# A two-helix minibinder against a flavodoxin domain-containing protein

The target, a flavodoxin domain-containing protein: MAIKMRVLYWSNKAKMKTIANEIKNEFNLTMNAVDKIPPAYSCDKERIVILCISIKEEPEDQLRLFCNGLSKQRAQNVALIIDGNEKGAKYVKDMIIKAGTNLIDEVLFIKGGLPFFSKLSDEERKTVMEWAYRVVDNLQ

The starting binder, 70 residues long: NLETLERIAYQIERAESNLRLVYEQAAADPNGPPRDQAIYEEMRRMYERLLRERRRDYRRELRRYRRENQ

Folding the sequences together gives this model.
């Protein structure tokens, strides 16, 4: 299945990049689909952009500026994987809604763990992929 | 080959799109926080460097293609 999907990450924790890459592999995405925020290559009429973000408080400037520019011309749907809490997630949700894109309601909260510890447990992998398929099933 | 040239051209187009977005964001908020303007400048420099590299890659690949198709 060829869904136009990007998976972008904002985190100092290696596990968030691992999650992005595993989603890339699961959906057989191109090599440019995964990148840090801000990405080297713009989002352009993406069916879905998944944001893997570590956040517990006000967003850092680069994250804020990227999210403010993530209009519906860039993405039809945005979904969130959050390493953090509801407070951090709310900042990101509010920016995505203000930018005018369709925010997928089901936010996946997952712990990023230690900064250099990149391993995703079998249970976490299952949770991530089940969530990702639910997201794909609910795209506008 | 042609597939590689097309891929690099798309990357150039998408990086140019990012650069345009940065200019548009900076222009839309000219009186915004000074830190935002500094970040826009940093982003402009980043995308300009990326474009120089991709354009160099394209020229190199085009020379390769021309040699192979003479």
């Amino acid at each position: 299945m060829a869904i136009k999907m990007r998976v972008l990450y904002w985190s100092n924790k290696a596990k968030m990049k691992t999650i992005a890459n595993e989603i890339k592999n699961e959906f057989n995405l191109t090599m440019n689909a995964v990148d840090k925020i801000p990405p080297a290559y713009s989002c352009d009429k993406e069916r879905i952009v998944i944001l893997c973000i570590s956040i517990k408080e006000e967003p850092e400037d680069q994250l804020r500026l990227f999210c403010n520019g993530l209009s519906k011309q860039r993405a039809q749907n945005v979904a969130l994987i959050i390493d953090g809490n509801e407070k951090g997630a709310k900042y990101v949700k509010d920016m995505i809604i203000k930018a005018g894109t369709n925010l997928i309601d089901e936010v996946l909260f997952i712990k990023g763990g230690l900064p250099f510890f990149s391993k995703l447990s079998d249970e976490e992998r299952k949770t991530v992929m089940e969530w990702a398929y639910r997201v794909v099933d609910n795209l506008q | 080959n042609l597939e590689t040239l097309e891929r690099i051209a798309y990357q150039i187009e998408r990086a140019e799109s990012n650069l345009r977005l940065v200019y548009e964001q900076a222009a839309a908020d000219p009186n915004g926080p000074p830190r935002d303007q500094a970040i826009y400048e940093e982003m402009r420099r980043m995308y300009e460097r990326l474009l120089r590299e991709r354009r160099r890659d394209y020229r190199r690949e085009l020379r390769r293609y021309r040699r192979e198709n003479q």

The site centers on a target loop running from P38 to E46 and a helical patch that includes D61, Q62, R64 and L65, with N32 and R74 at the margins. Binder helix 1 lies mainly along the loop, while helix 2 spans both loop and patch. All structures and binding effects described here are computed, and none is measured. Mutations always refer to the binder.

## Q11L and Y40E

Q11 on helix 1 rests against target Y41, and Y40 on helix 2 against target L65. Computed binding goes down sharply, and the starting design remains the running best. The mutant has no reliable placement. A charge beside a leucine may be costly, but so may the loss of the polar glutamine.

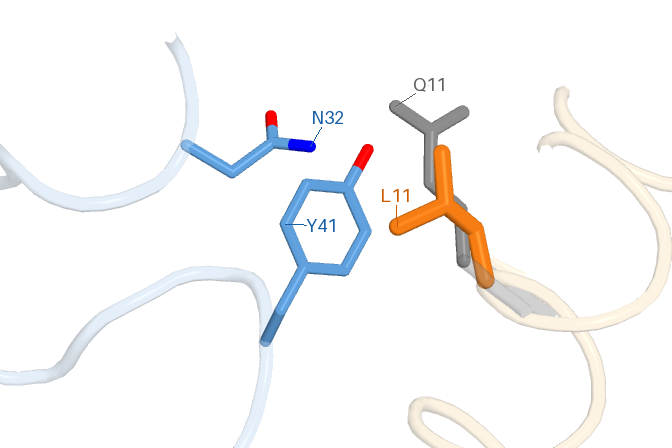
Q11L overlaid on the earlier pose near target N32 and Y41, with the old side chain gray, the new one orange and target residues blue. Dashes in these pictures mark polar contacts in a single prediction; the text counts only contacts that most of the models share.

## Q11N and Y47F

Q11 again starts against target Y41, while Y47 on helix 2 touches target A40 and hydrogen-bonds to the backbone of P39. The pair sends computed binding far down and is dropped. N11 keeps Y41 and bonds to target N32. F47 keeps A40 but has no hydroxyl for the backbone bond, a plausible cause that this pair cannot isolate.

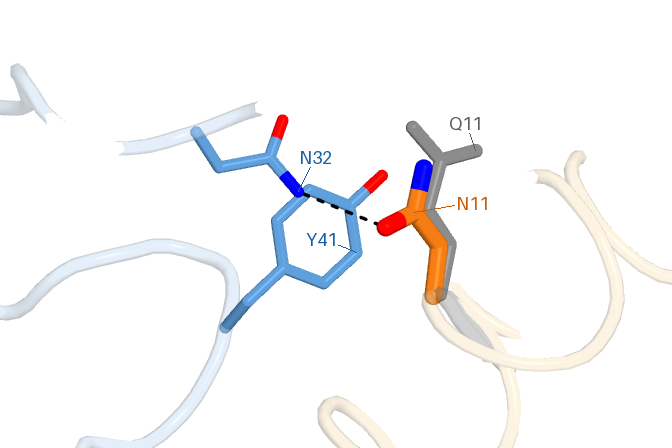
Q11N with target N32 and Y41.

## R35I and I39K

On helix 2, R35 only grazes target D61, whereas I39 nestles against target D61, Q62 and L65. Computed binding goes down steeply, so neither is kept. No dependable pose emerges. Lysine may suit the partly nonpolar surroundings of position 39 poorly, and the lost charge at 35 could also matter.

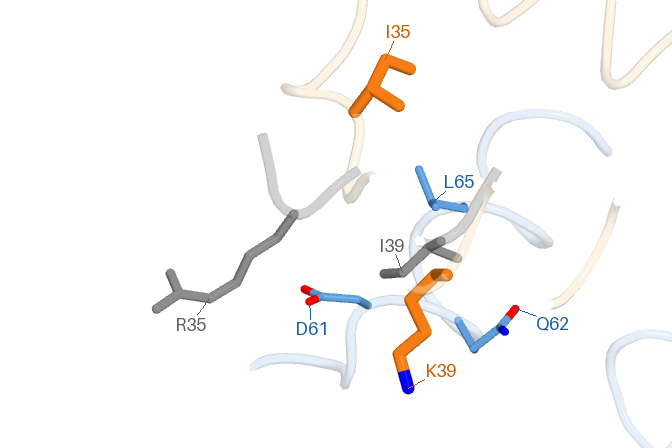
I39K and R35I overlaid on the earlier pose, with target D61, Q62 and L65.

## A15V and R35K

A15 on helix 1 touches target Y41, and R35 brushes target D61. Computed binding goes up, and both mutations enter the running best. K35 forms a salt bridge with D61, despite lying near the positive target R64. V15 offers Y41 a larger nonpolar surface, though binder L50 loses touch with that ring. Either mutation could account for the gain.

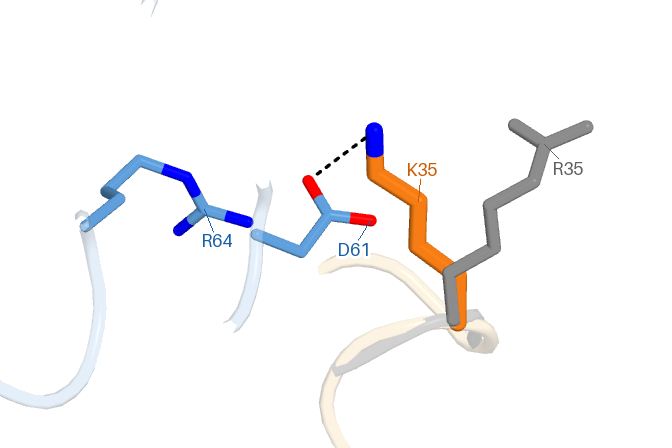
R35K with target D61 and R64.

## R14L and Y47K

R14 on helix 1 lies against target Y41, hydrogen-bonds to S42 and forms a salt bridge with D44. Y47 meets target P39 and A40. The result is a large fall in computed binding, and the mutant is set aside. Its placement is uncertain, perhaps because two residues that hold the target loop are replaced at once.

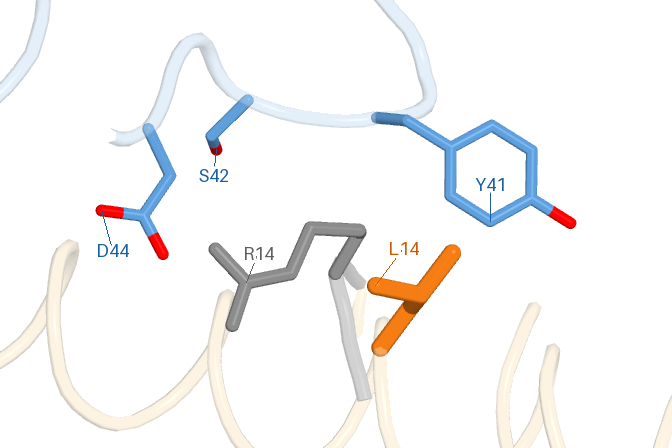
R14L with target Y41, S42 and D44.

## R14Y and K35F

R14 and K35 form salt bridges with target D44 and D61, respectively. With aromatic rings in their place, computed binding goes down heavily, and the running best stands. The model cannot settle on a pose. Lost charge pairing and added bulk are both possible reasons.

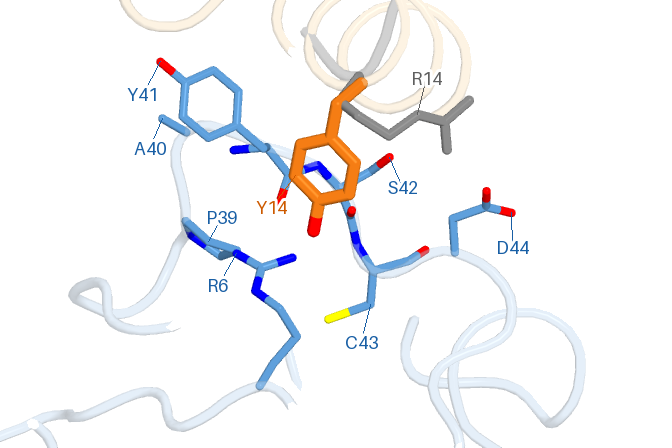
R14Y overlaid on the earlier pose, with target R6 and the loop from P39 to D44.

## R7E and A38R

Neither R7 on helix 1 nor A38 on helix 2 has a lasting target contact. Here computed binding goes up, and both mutations are carried forward. E7 hydrogen-bonds to target N32, while R38 stays free of the target. Binder R14 also rearranges, giving up its salt bridge with target D44 and moving from near R74 toward R6. The new bond may help, although an indirect effect of R38 remains possible.

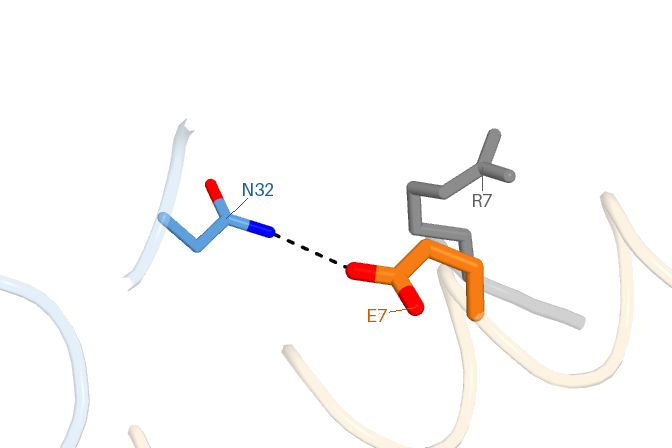
R7E with target N32.

## R14H and L21F

R14 now spans target Y41, S42 and D44 and pairs with E46. L21 on helix 1 touches target G69 and R74. Computed binding stays about level, and neither mutation is adopted. H14 keeps the loop contacts and bonds to S42 without a salt bridge, suggesting that hydrogen bonding matters more here than charge. F21 meets the same partners as leucine.

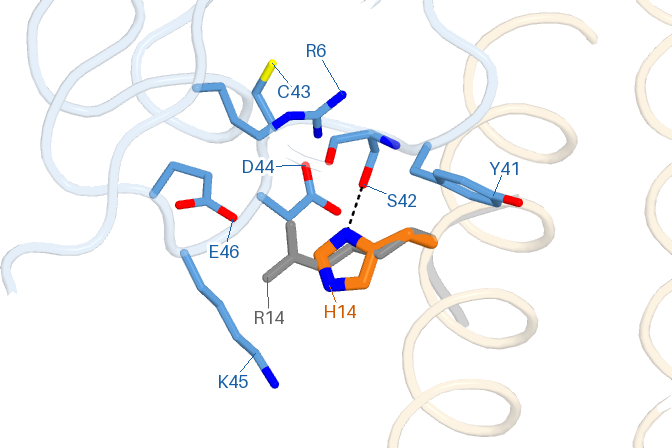
R14H with target R6 and the loop from Y41 to E46.

## Y10W and M43W

Y10 on helix 1 hydrogen-bonds to target E46, and M43 on helix 2 touches target P38. Computed binding goes up with the two tryptophans, and both join the running best. W10 lies against target N32 and Y41. W43 reaches across target P38, Q62, L65 and F66 and hydrogen-bonds to Q62. A broad ring with an NH donor seems well suited to this mostly nonpolar pocket, though the gain belongs to the pair.

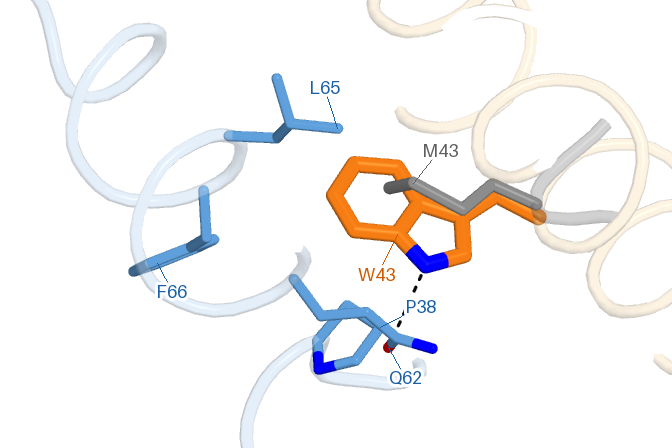
M43W with target P38, Q62, L65 and F66.

## N18E and I39K

N18 on helix 1 hydrogen-bonds to the backbone of target P39 and A40 and touches S42. I39 contacts target D61, Q62 and L65. This mutant is rejected, as computed binding goes down. E18 gains a salt bridge with target R74 but loses the backbone bonds, and K39 no longer touches D61. Glutamate cannot donate hydrogen bonds as an amide does, which may explain part of the decline.

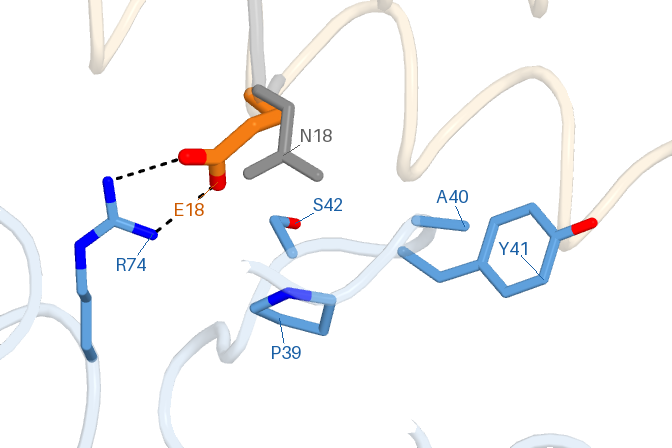
N18E with target P39 to S42 and R74.

## N18Q and D36E

N18 bonds to the target loop's backbone, and D36 on helix 2 pairs with target R64 and touches L65. Computed binding hardly moves, leaving the running best in place. Q18 retains the bond to P39, though not to A40, and E36 retains the salt bridge. Keeping the same chemical groups probably makes the extra length tolerable.

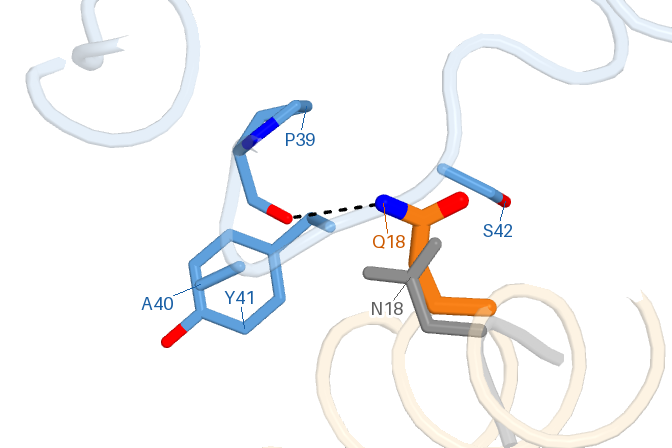
N18Q with target P39, A40, Y41 and S42.

## L21F and K35E

L21 rests on target R74, and K35 pairs with target D61. There is no clear change in computed binding, and the mutant is not retained. F21 adds contact with target G69, while E35 puts a negative charge near D61. The salt bridge thus looks dispensable in this design, unless phenylalanine offsets its loss.

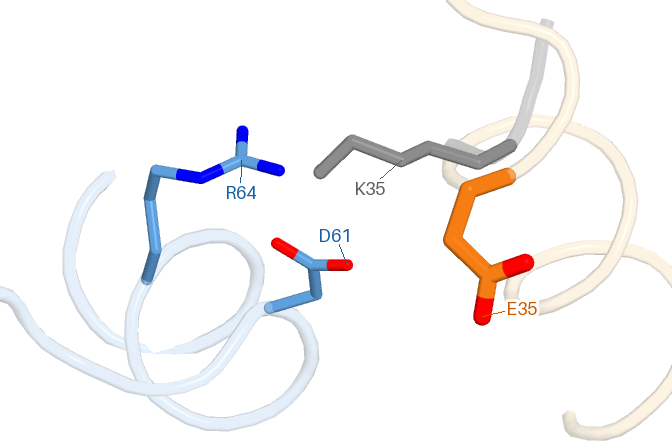
K35E with target D61 and R64.

## N1S and L21F

N1, at the binder's tip, makes no regular target contact, and L21 touches target R74. Computed binding holds steady, so the running best is unchanged. S1 also stays clear of the target. F21 reaches target G69 and binder N18 gains a bond to R74, but binder Q25 loses its bond to the backbone of target L65. These effects may cancel.

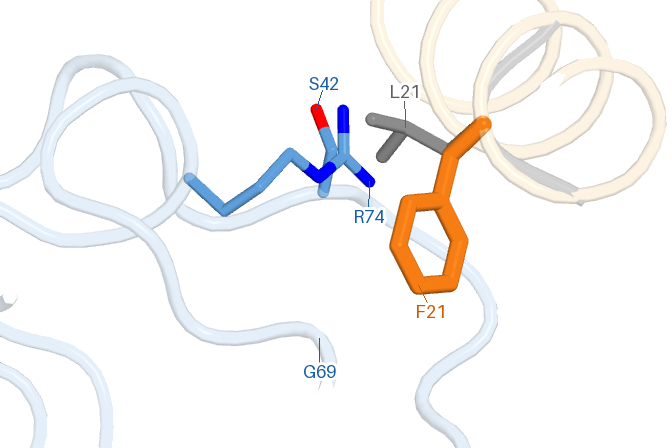
L21F with target S42, G69 and R74.

## Q25W and M46V

Q25 on helix 1 bonds to the backbone of target L65, and M46 on helix 2 skims target P38. Computed binding comes out much the same, and both mutations are left behind. W25 lies against target G69 and R74, V46 has no stable contact, and binder W43 loses target F66. New surface contact may simply replace what is lost.

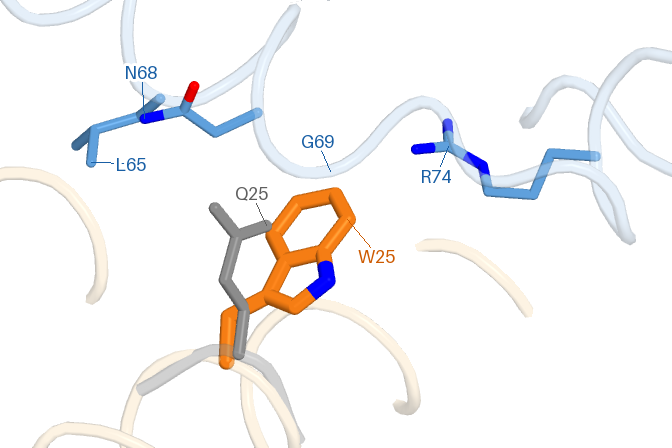
Q25W with target L65, N68, G69 and R74.

## L21F and L50F

L21 touches target R74, and L50 on helix 2 touches target A40. The two phenylalanines leave computed binding roughly where it was and are not kept. F50 still meets only A40, and F21 again adds G69 as binder Q25 loses its backbone bond. Extra bulk appears to buy little at these edges.

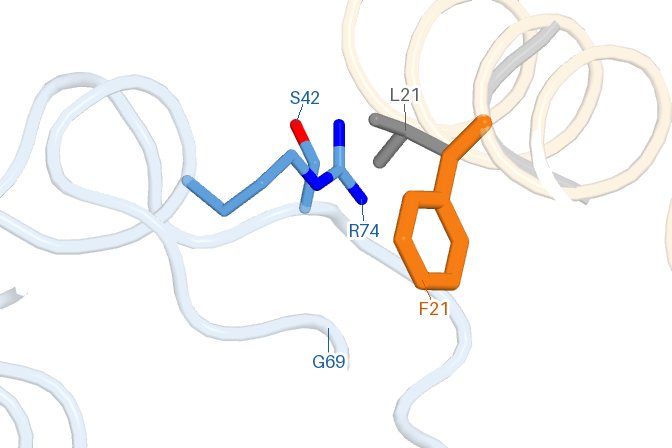
L21F with target S42, G69 and R74.

## K35E and W43V

K35 pairs with target D61, and W43 covers target P38, Q62, L65 and F66. Computed binding goes down by a wide margin, and the mutant is discarded. It yields no trustworthy pose. Since K35E was tolerated alongside L21F, the likelier cause is valine, which is too short to span the pocket and has no side-chain donor for Q62.

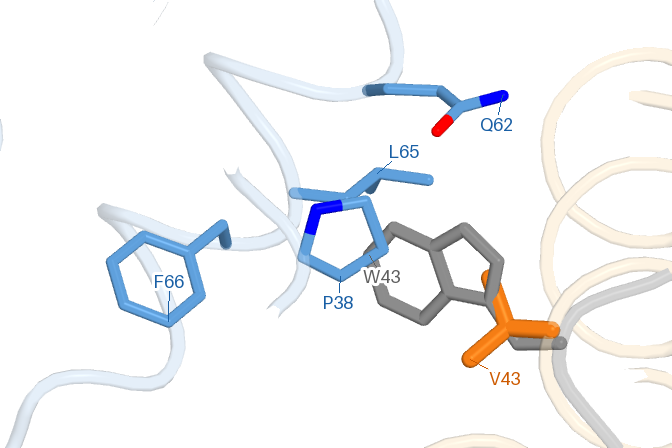
W43V overlaid on the earlier pose, with target P38, Q62, L65 and F66.

## What this target wants

The best design overall carries R7E, Y10W, A15V, R35K, A38R and M43W. Its computed binding is far above that of the start, and its interface is modelled with confidence.

The final sequence: NLETLEEIAWQIERVESNLRLVYEQAAADPNGPPKDQRIYEEWRRMYERLLRERRRDYRRELRRYRRENQ

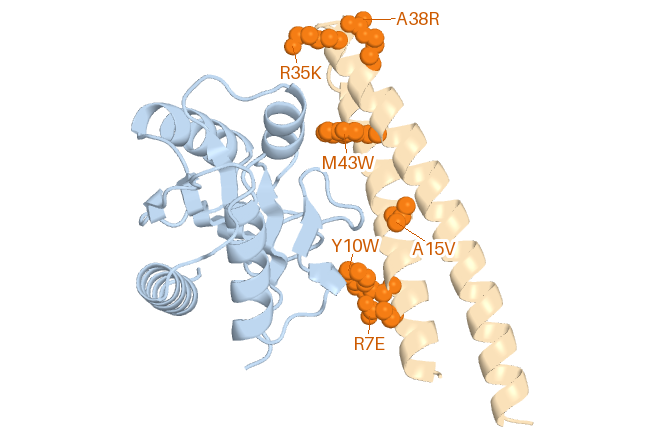
The final complex, with the target pale blue, the binder pale orange and side chains that differ from the start as orange spheres.

Along the target loop, the predictions favor hydrogen-bonding side chains: arginine or histidine at binder position 14 for target S42, an amide at 18 for the backbone around P39, and tyrosine at 47. Binder W10, Q11 and V15 gather around target Y41, with E7 bonding to target N32.

At the helical patch, they favor tryptophan at binder position 43, with I39 and Y40 covering target L65 and an acid at 36 facing target R64. Lysine at 35 complements target D61 but appears optional, and larger rings at binder positions 21, 25 and 50 bring no clear predicted gain.

The changes to avoid are charges at binder positions 39 and 40, a small residue at 43, replacement of Q11 or Y47, leucine or tyrosine at 14, and glutamate at 18. Each was tried only within a pair, so these warnings remain inferences.